# Shaping a minibinder against a HicB-like protein

The target is a protein from an unclassified Armatimonadota bacterium, annotated as containing a HicB-like antitoxin domain. Its binding site combines the edge of a β-sheet with the face of a neighbouring helix.

Target sequence, possibly one domain of the full protein: MIRRYKVEVTTNNTGWVSVRVPAVPGVHAEAHTREQALQFAATSVSSHLKSTAASGGQVPDSDVDAIVVDV

Starting binder, 75 residues: MKRLRVRFNRDTGEVTVEDLPPGVSEEIVEDGKDIARKNAKKFPDAKPLPGNIFMRSPDGEEYMFHFEIFTDESQ

Predicted starting complex, target first:
Amino acid sequence: MIRRYKVEVTTNNTGWVSVRVPAVPGVHAEAHTREQALQFAATSVSSHLKSTAASGGQVPDSDVDAIVVDV
Amino acid sequence: MKRLRVRFNRDTGEVTVEDLPPGVSEEIVEDGKDIARKNAKKFPDAKPLPGNIFMRSPDGEEYMFHFEIFTDESQ
Repeated sequence: MIRRYKVEVTTNNTGWVSVRVPAVPGVHAEAHTREQALQFAATSVSSHLKSTAASGGQVPDSDVDAIVVDV
Repeated sequence: MKRLRVRFNRDTGEVTVEDLPPGVSEEIVEDGKDIARKNAKKFPDAKPLPGNIFMRSPDGEEYMFHFEIFTDESQ
């Protein structure tokens, strides 16, 4: 099952890139580069949402203009 | 918040968890290892890829996975 989620990408004053996913507030990632931070976010959201679904929780609907994750 | 250090050995493909606090389930540990493996495969030639992932589990516990990728001789 493929879902798409919007992301918020910021760079802090130490140069690390942070990626947050508003639809999945329990997960965010940080890394040295934008590409790595986005990849960490994608794999982490995938893992988080699989766990949510396994526990009977609701997986959020897809967003427009979002990262693609496999749930 | 519970913090785990997840290390991926680029030379061997081995993933280890260090500084494991008490009360962390095997499922959470395996989630962290799986994430490390997936990311290492995505960037096989990249320089060490340190990063942090913050995740809240279904039971409400918050985790921070600190990922480190290292090569031989780093131990």

The binder's third strand pairs with the target backbone at Gly26, His28 and Glu30. Its first helix and the following loop lie along the target helix, which presents Gln36, Gln39, Phe40, Thr43, Ser44 and Ser47. All structures and binding changes here are computed, not measured. Each variant is built on, and compared with, the best design so far, called the reference.

## The pairing strand and the loop before it

After N52G and F54T, the binder is predicted to show a large loss in affinity relative to the starting design. Binder Asn52 and Phe54 normally make backbone hydrogen bonds to target Glu30 and His28, with the phenyl ring resting against both. The variant cannot be placed reliably on the target, so its contacts are unknown. Flexible glycine may loosen the strand while threonine covers less surface, but the two effects cannot be separated.

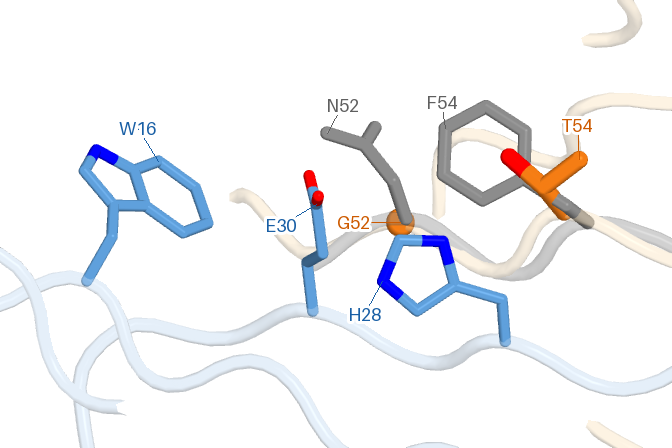
N52G and F54T beside target Trp16, His28 and Glu30, with old side chains gray, new ones orange and target residues blue. Each close-up shows one of several predicted models, with close polar atoms joined by dashes; only those that persist from model to model count as bonds in the text.

In the A46V and S57M variant, the modelled bond with the target is much stronger than in the reference. Neither original residue has a lasting contact with the target. Val46, in the binder's loop, now grazes target Gln36, while Met57 still finds no steady partner. Binder Asn39 also gains a hydrogen bond to the backbone of target Phe40. These small changes hardly explain so large a gain. Both swaps are carried forward in the new reference.

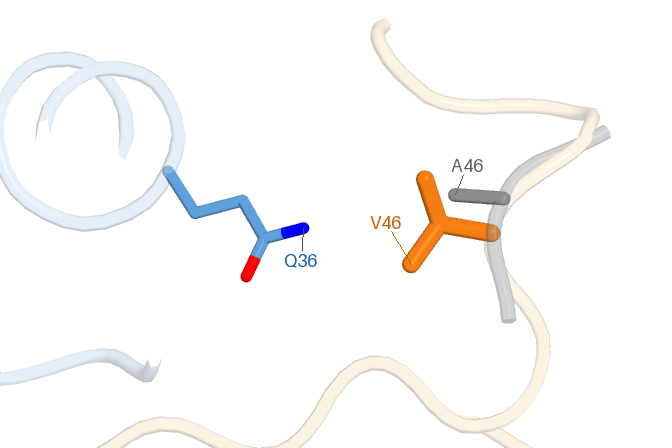
A46V beside target Gln36.

## Along the target helix

If I35Q and L49T are engineered into this binder, the target is expected to find it a far looser partner. Binder Gln35 still lies against target Thr43 and Ser47, as isoleucine does, and also reaches Ser44. Binder Thr49 trades leucine's packing against target Gln36 and Phe40 for a hydrogen bond to Gln36. Both swaps put polar groups where hydrocarbon meets the target, and the cost of stripping away their water probably goes unpaid.

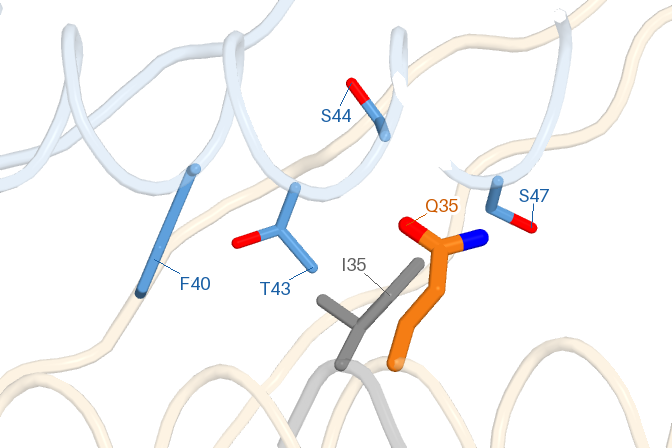
I35Q with target Phe40, Thr43, Ser44 and Ser47.

Introduce F43I and F67I and what you get is a predicted decline in binding. Binder Phe43 spreads over target Glu35, Gln36 and Gln39, whereas isoleucine meets Gln39 and Phe40. Binder position 67 touches target Phe40 either way, but binder Ile35 slips off target Thr43 and Ser47. The broad rings may fill this region better than branched chains do.

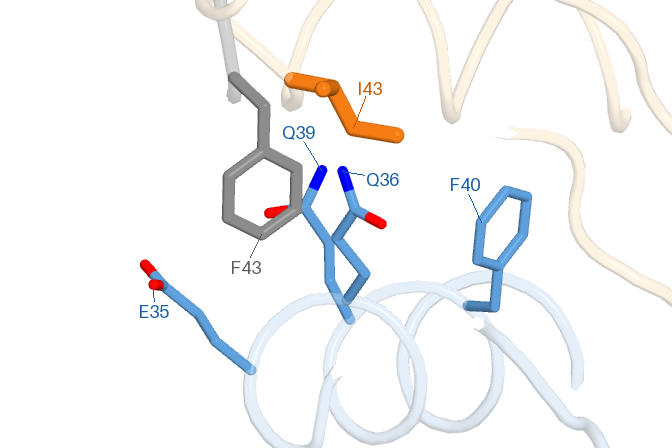
F43I with target Glu35, Gln36, Gln39 and Phe40.

After F67L and I69V, the binder shows a computed loss in affinity. On its fourth strand, Leu67 keeps the contact with target Phe40, but Val69 loses isoleucine's faint touch on that ring. Contacts along the binder helix shift too: Lys38 gains a hydrogen bond to target Ser47, while Ile35 leaves target Thr43 and Ser47. Smaller side chains may pack less snugly around the target's ring.

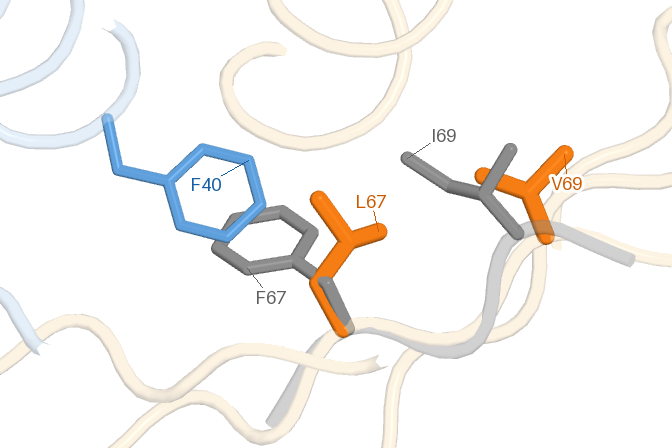
F67L and I69V near target Phe40.

In the D31M variant, the bond with the target is predicted to be stronger than in the reference. Asp31, on the binder helix, only brushes target Ser47, whereas methionine settles against it. Elsewhere, binder Arg56 and Met57 gain packing against target Gly26 and His48, respectively. A flexible, uncharged chain is probably easier to bury here than a carboxylate. D31M joins the reference.

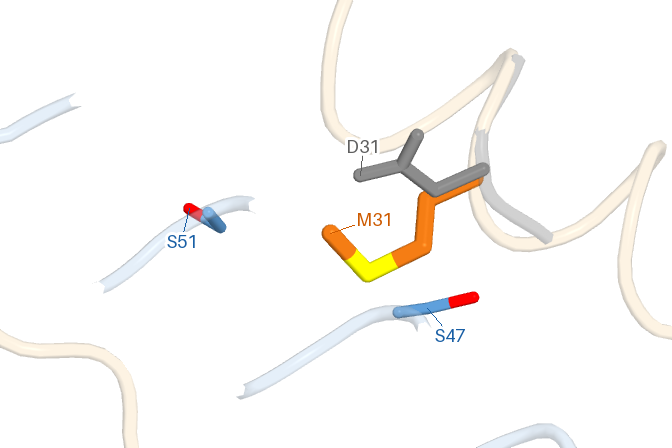
D31M with target Ser47 and Ser51.

If I35A is built into this reference, the target should find it a much looser partner, according to the prediction. Binder Ile35 spans target Phe40, Thr43, Ser44 and Ser47, while alanine reaches only Thr43. Because the swap is made alone, it ties the loss to this position. A lone methyl group likely leaves a gap between the helices.

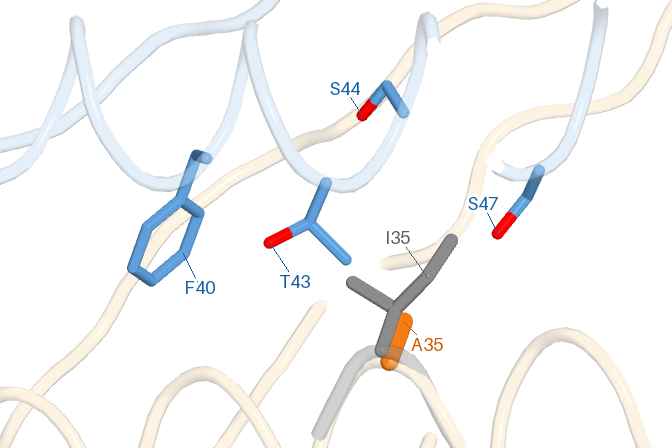
I35A facing target Phe40, Thr43, Ser44 and Ser47.

## Around target Phe40

Introduce L49Y and G51K and the result is a steep decline in modelled binding. Binder Leu49 nestles against target Gln36 and Phe40, but tyrosine gives up both and merely skims His32. Binder Gly51 sits just within reach of target Trp16, Glu30 and Phe40. Lysine keeps only a glancing contact with Glu30 and forms no salt bridge. Either larger residue could be a poor fit.

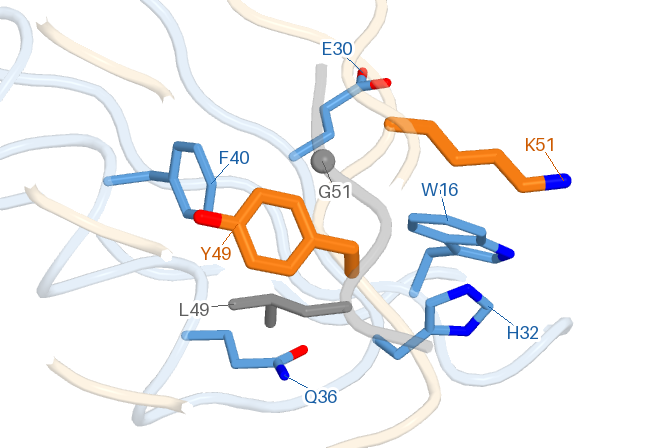
L49Y and G51K among target Trp16, Glu30, His32, Gln36 and Phe40.

After G51M alone, the binder is expected to show a large loss in affinity. Methionine presses against target Phe40, which glycine only approaches, but binder Ile35 and Lys38 lose contact with target Thr43, and binder Asn39 loses its hydrogen bond to the Phe40 backbone. A long side chain here may wedge the partners apart, so that a new contact costs more than it brings.

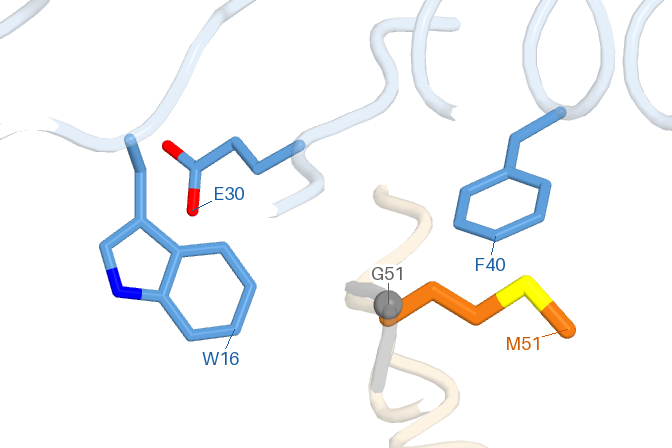
G51M with target Trp16, Glu30 and Phe40.

In the I35E variant, the computed bond with the target is far weaker than in the reference. Glutamate stays against target Thr43 and hydrogen-bonds to Ser47, but gives up isoleucine's contacts with Phe40 and Ser44. Binder Met31 and Met55 also lose their hold on target Ser47 and His48, respectively. A hydrogen bond seems poor compensation for placing a charge in a nonpolar contact.

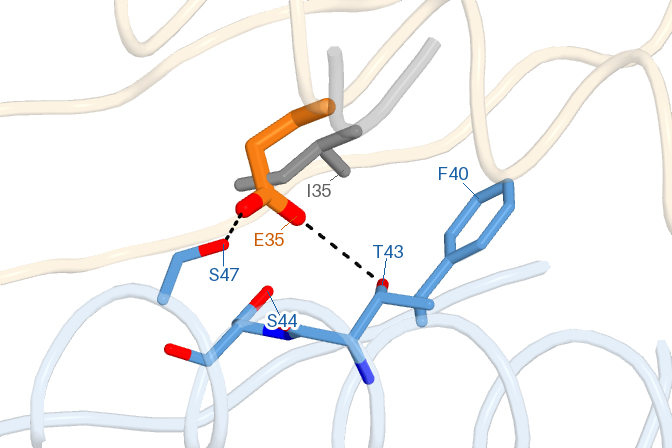
I35E opposite target Phe40, Thr43, Ser44 and Ser47.

## The sheet edge and its flanks

If N52Y and M57L are engineered into the binder, the target is predicted to find it a looser partner. Binder Tyr52 keeps asparagine's backbone pairing with target Glu30 and adds contact with Trp16. Binder Leu57 meets target His48 as methionine does, and binder Pro58 now reaches target Ser51 and Ser55, although binder Met55 parts from His48. These contacts do not clearly account for the loss.

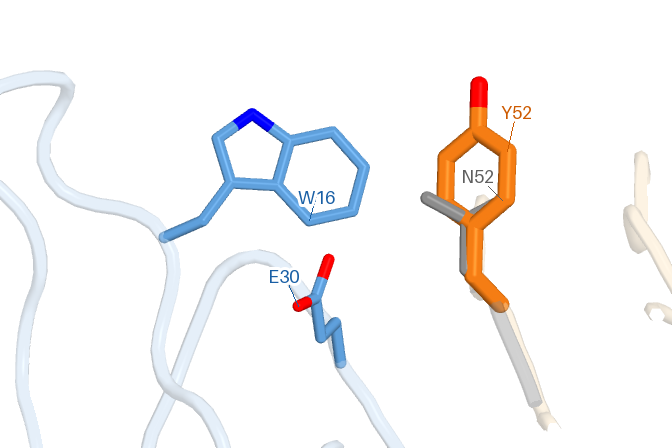
N52Y beside target Trp16 and Glu30.

Introduce P50I and I53V and what you get is an improvement in predicted binding. Binder Ile50 retains proline's contact with target Trp16 but not His32, and binder Val53 touches target Phe40 and Ser44 just as isoleucine does. On the binder helix, Asn39 gains packing against target Thr43, while Ile35 loses Thr43 and Phe40. The contacts offer no obvious cause, though replacing proline with a β-branched residue may favor a more regular strand. Both swaps enter the reference.

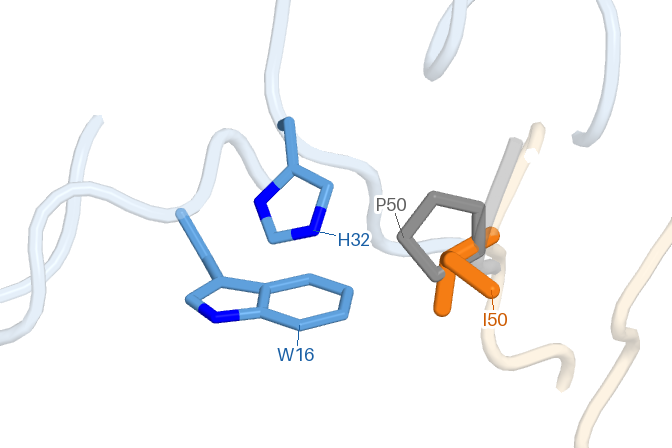
P50I with target Trp16 and His32.

After G51A and R56V, the binder shows roughly the same computed affinity as the reference, so neither swap is kept. Binder Ala51 firms up glycine's light contact with target Phe40, apparently without the crowding suspected for methionine. Binder Val56 preserves arginine's hydrogen bonds to target Gly26 and His48. These use the binder's backbone, which may be why the long, charged side chain can go.

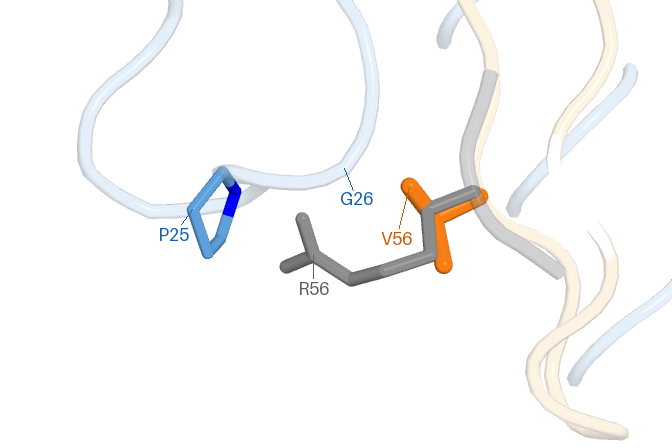
R56V beside target Pro25 and Gly26.

In the G51A and F54L variant, the modelled bond is about as strong as in the reference, which stays unchanged. Binder Ala51 again rests on target Phe40. Binder Leu54 loses the ring's contacts with target His28 and Glu30 but holds the backbone pairing with His28. Either the ring contributes little or alanine offsets its removal.

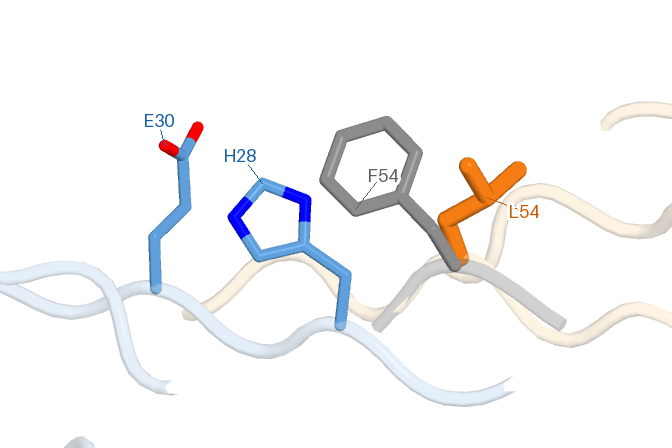
F54L with target His28 and Glu30.

If G51Q and R56H are built in, the target is expected to find the binder a far looser partner. Binder Gln51 leans on target Phe40, and binder Ile35 shifts from target Ser44 to Thr43. Binder His56 keeps the backbone hydrogen bonds but loses arginine's packing against target Gly26. Given the G51M result, glutamine's bulk is the likelier cause, though histidine is not tested alone.

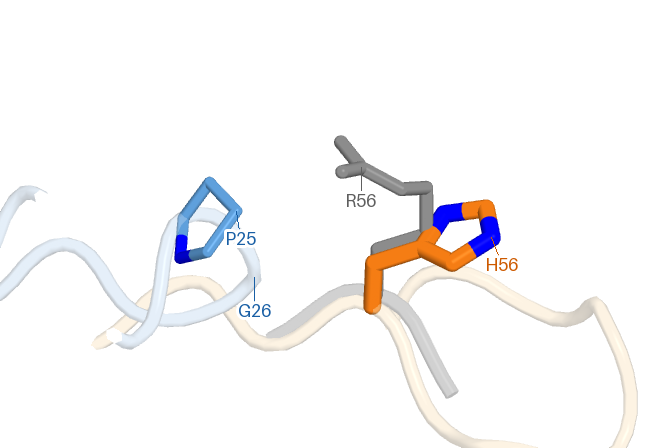
R56H near target Pro25 and Gly26.

Introduce N52L and R56T and you get no real shift in predicted binding, so the reference stands. Binder Leu52 cannot make asparagine's side-chain hydrogen bond to target Glu30, and binder Thr56 lacks arginine's packing against target Gly26. The backbone hydrogen bonds survive at both positions, suggesting that strand pairing matters more than these side-chain contacts.

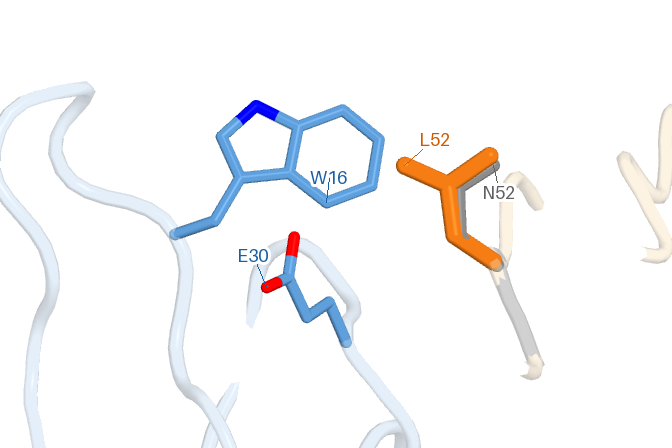
N52L with target Trp16 and Glu30.

After M55N and F67Y, the binder is predicted to be about level in affinity with the reference, and the pair is set aside. Binder Met55 lies among target Val27, Ser44 and His48, and asparagine replaces that packing with a hydrogen bond to His48, perhaps an even trade. Binder Tyr67, like phenylalanine, holds an aromatic ring against target Phe40.

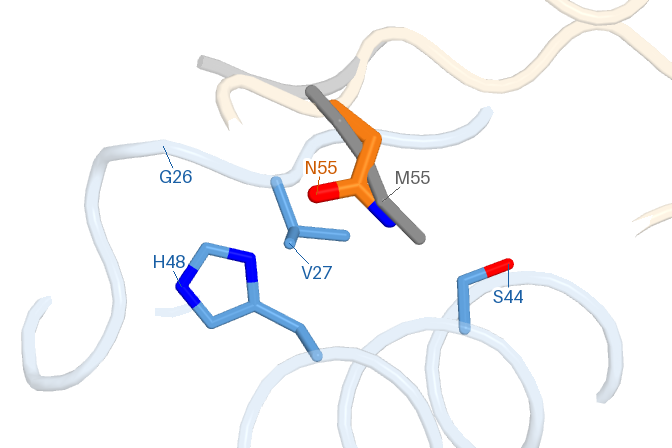
M55N among target Gly26, Val27, Ser44 and His48.

In the F54I and R56K variant, the computed bond is about as strong as in the reference, and neither swap is retained. Binder Ile54 loses the ring's contacts with target His28 and Glu30, and binder Lys56 no longer lies against target Gly26. Both keep their backbone hydrogen bonds, which again appear to do most of the work.

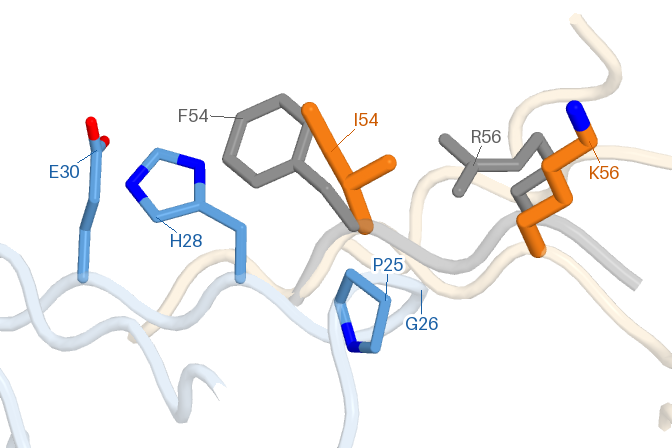
F54I and R56K along target Pro25, Gly26, His28 and Glu30.

If K42E and N52R are engineered in, the target is predicted to find the binder an essentially unchanged partner, and the reference remains. Binder position 42 touches target Gln39 with either charge. Binder Arg52 keeps the backbone pairing, replaces asparagine's side-chain hydrogen bond to target Glu30 with a salt bridge, and reaches Trp16. Competition from water and the cost of ordering a long side chain may cancel the benefit.

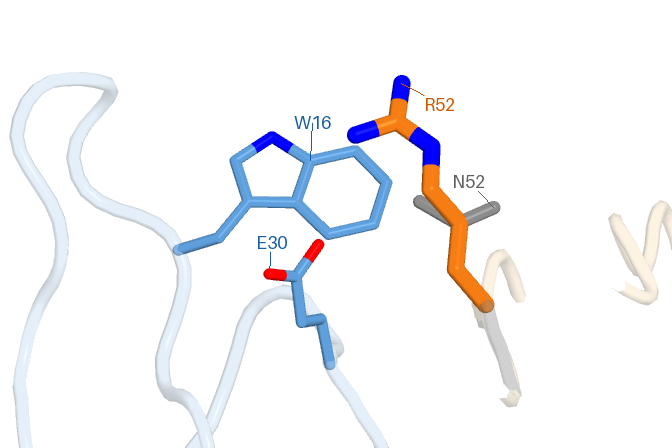
N52R next to target Trp16 and Glu30.

## The interface as a whole

The best design carries D31M, A46V, P50I, I53V and S57M. It is predicted to bind far more tightly than the start, and its interface is modelled with confidence.

Final sequence: MKRLRVRFNRDTGEVTVEDLPPGVSEEIVEMGKDIARKNAKKFPDVKPLIGNVFMRMPDGEEYMFHFEIFTDESQ

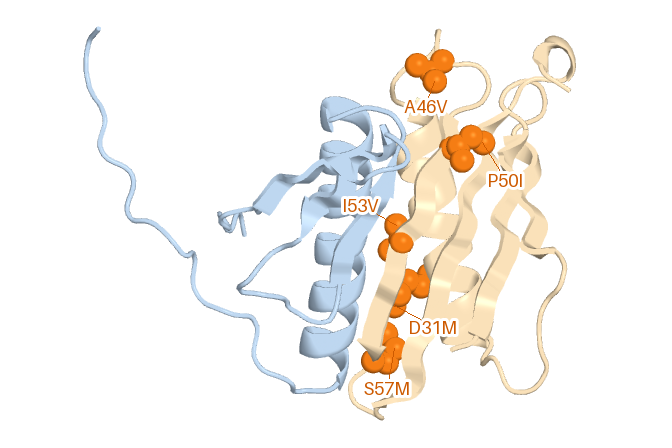
The final complex, with the target pale blue, the binder pale orange and side chains that differ from the start as orange spheres.

Against the target helix, the predictions favor nonpolar coverage from Gln36 to Ser47. On the binder, that means isoleucine at 35 rather than a small, polar or charged residue, and methionine rather than aspartate at 31. Paired swaps also point to keeping Leu49, Phe43 and an aromatic ring at 67. Val46 with Met57, and Ile50 with Val53, are favored as pairs, with each member's share unknown.

Along the target's sheet edge, the predictions favor intact backbone pairing through binder positions 52, 54 and 56. Side chains there have some freedom: asparagine, leucine or arginine at 52, a sizeable hydrophobic residue at 54, and arginine, lysine, valine or threonine at 56. The combinations of Gly52 with Thr54 and of Tyr52 with Leu57 are disfavored. Binder position 51, close to target Phe40, is best left as glycine or alanine, since every variant with a longer side chain there is predicted to bind far more weakly.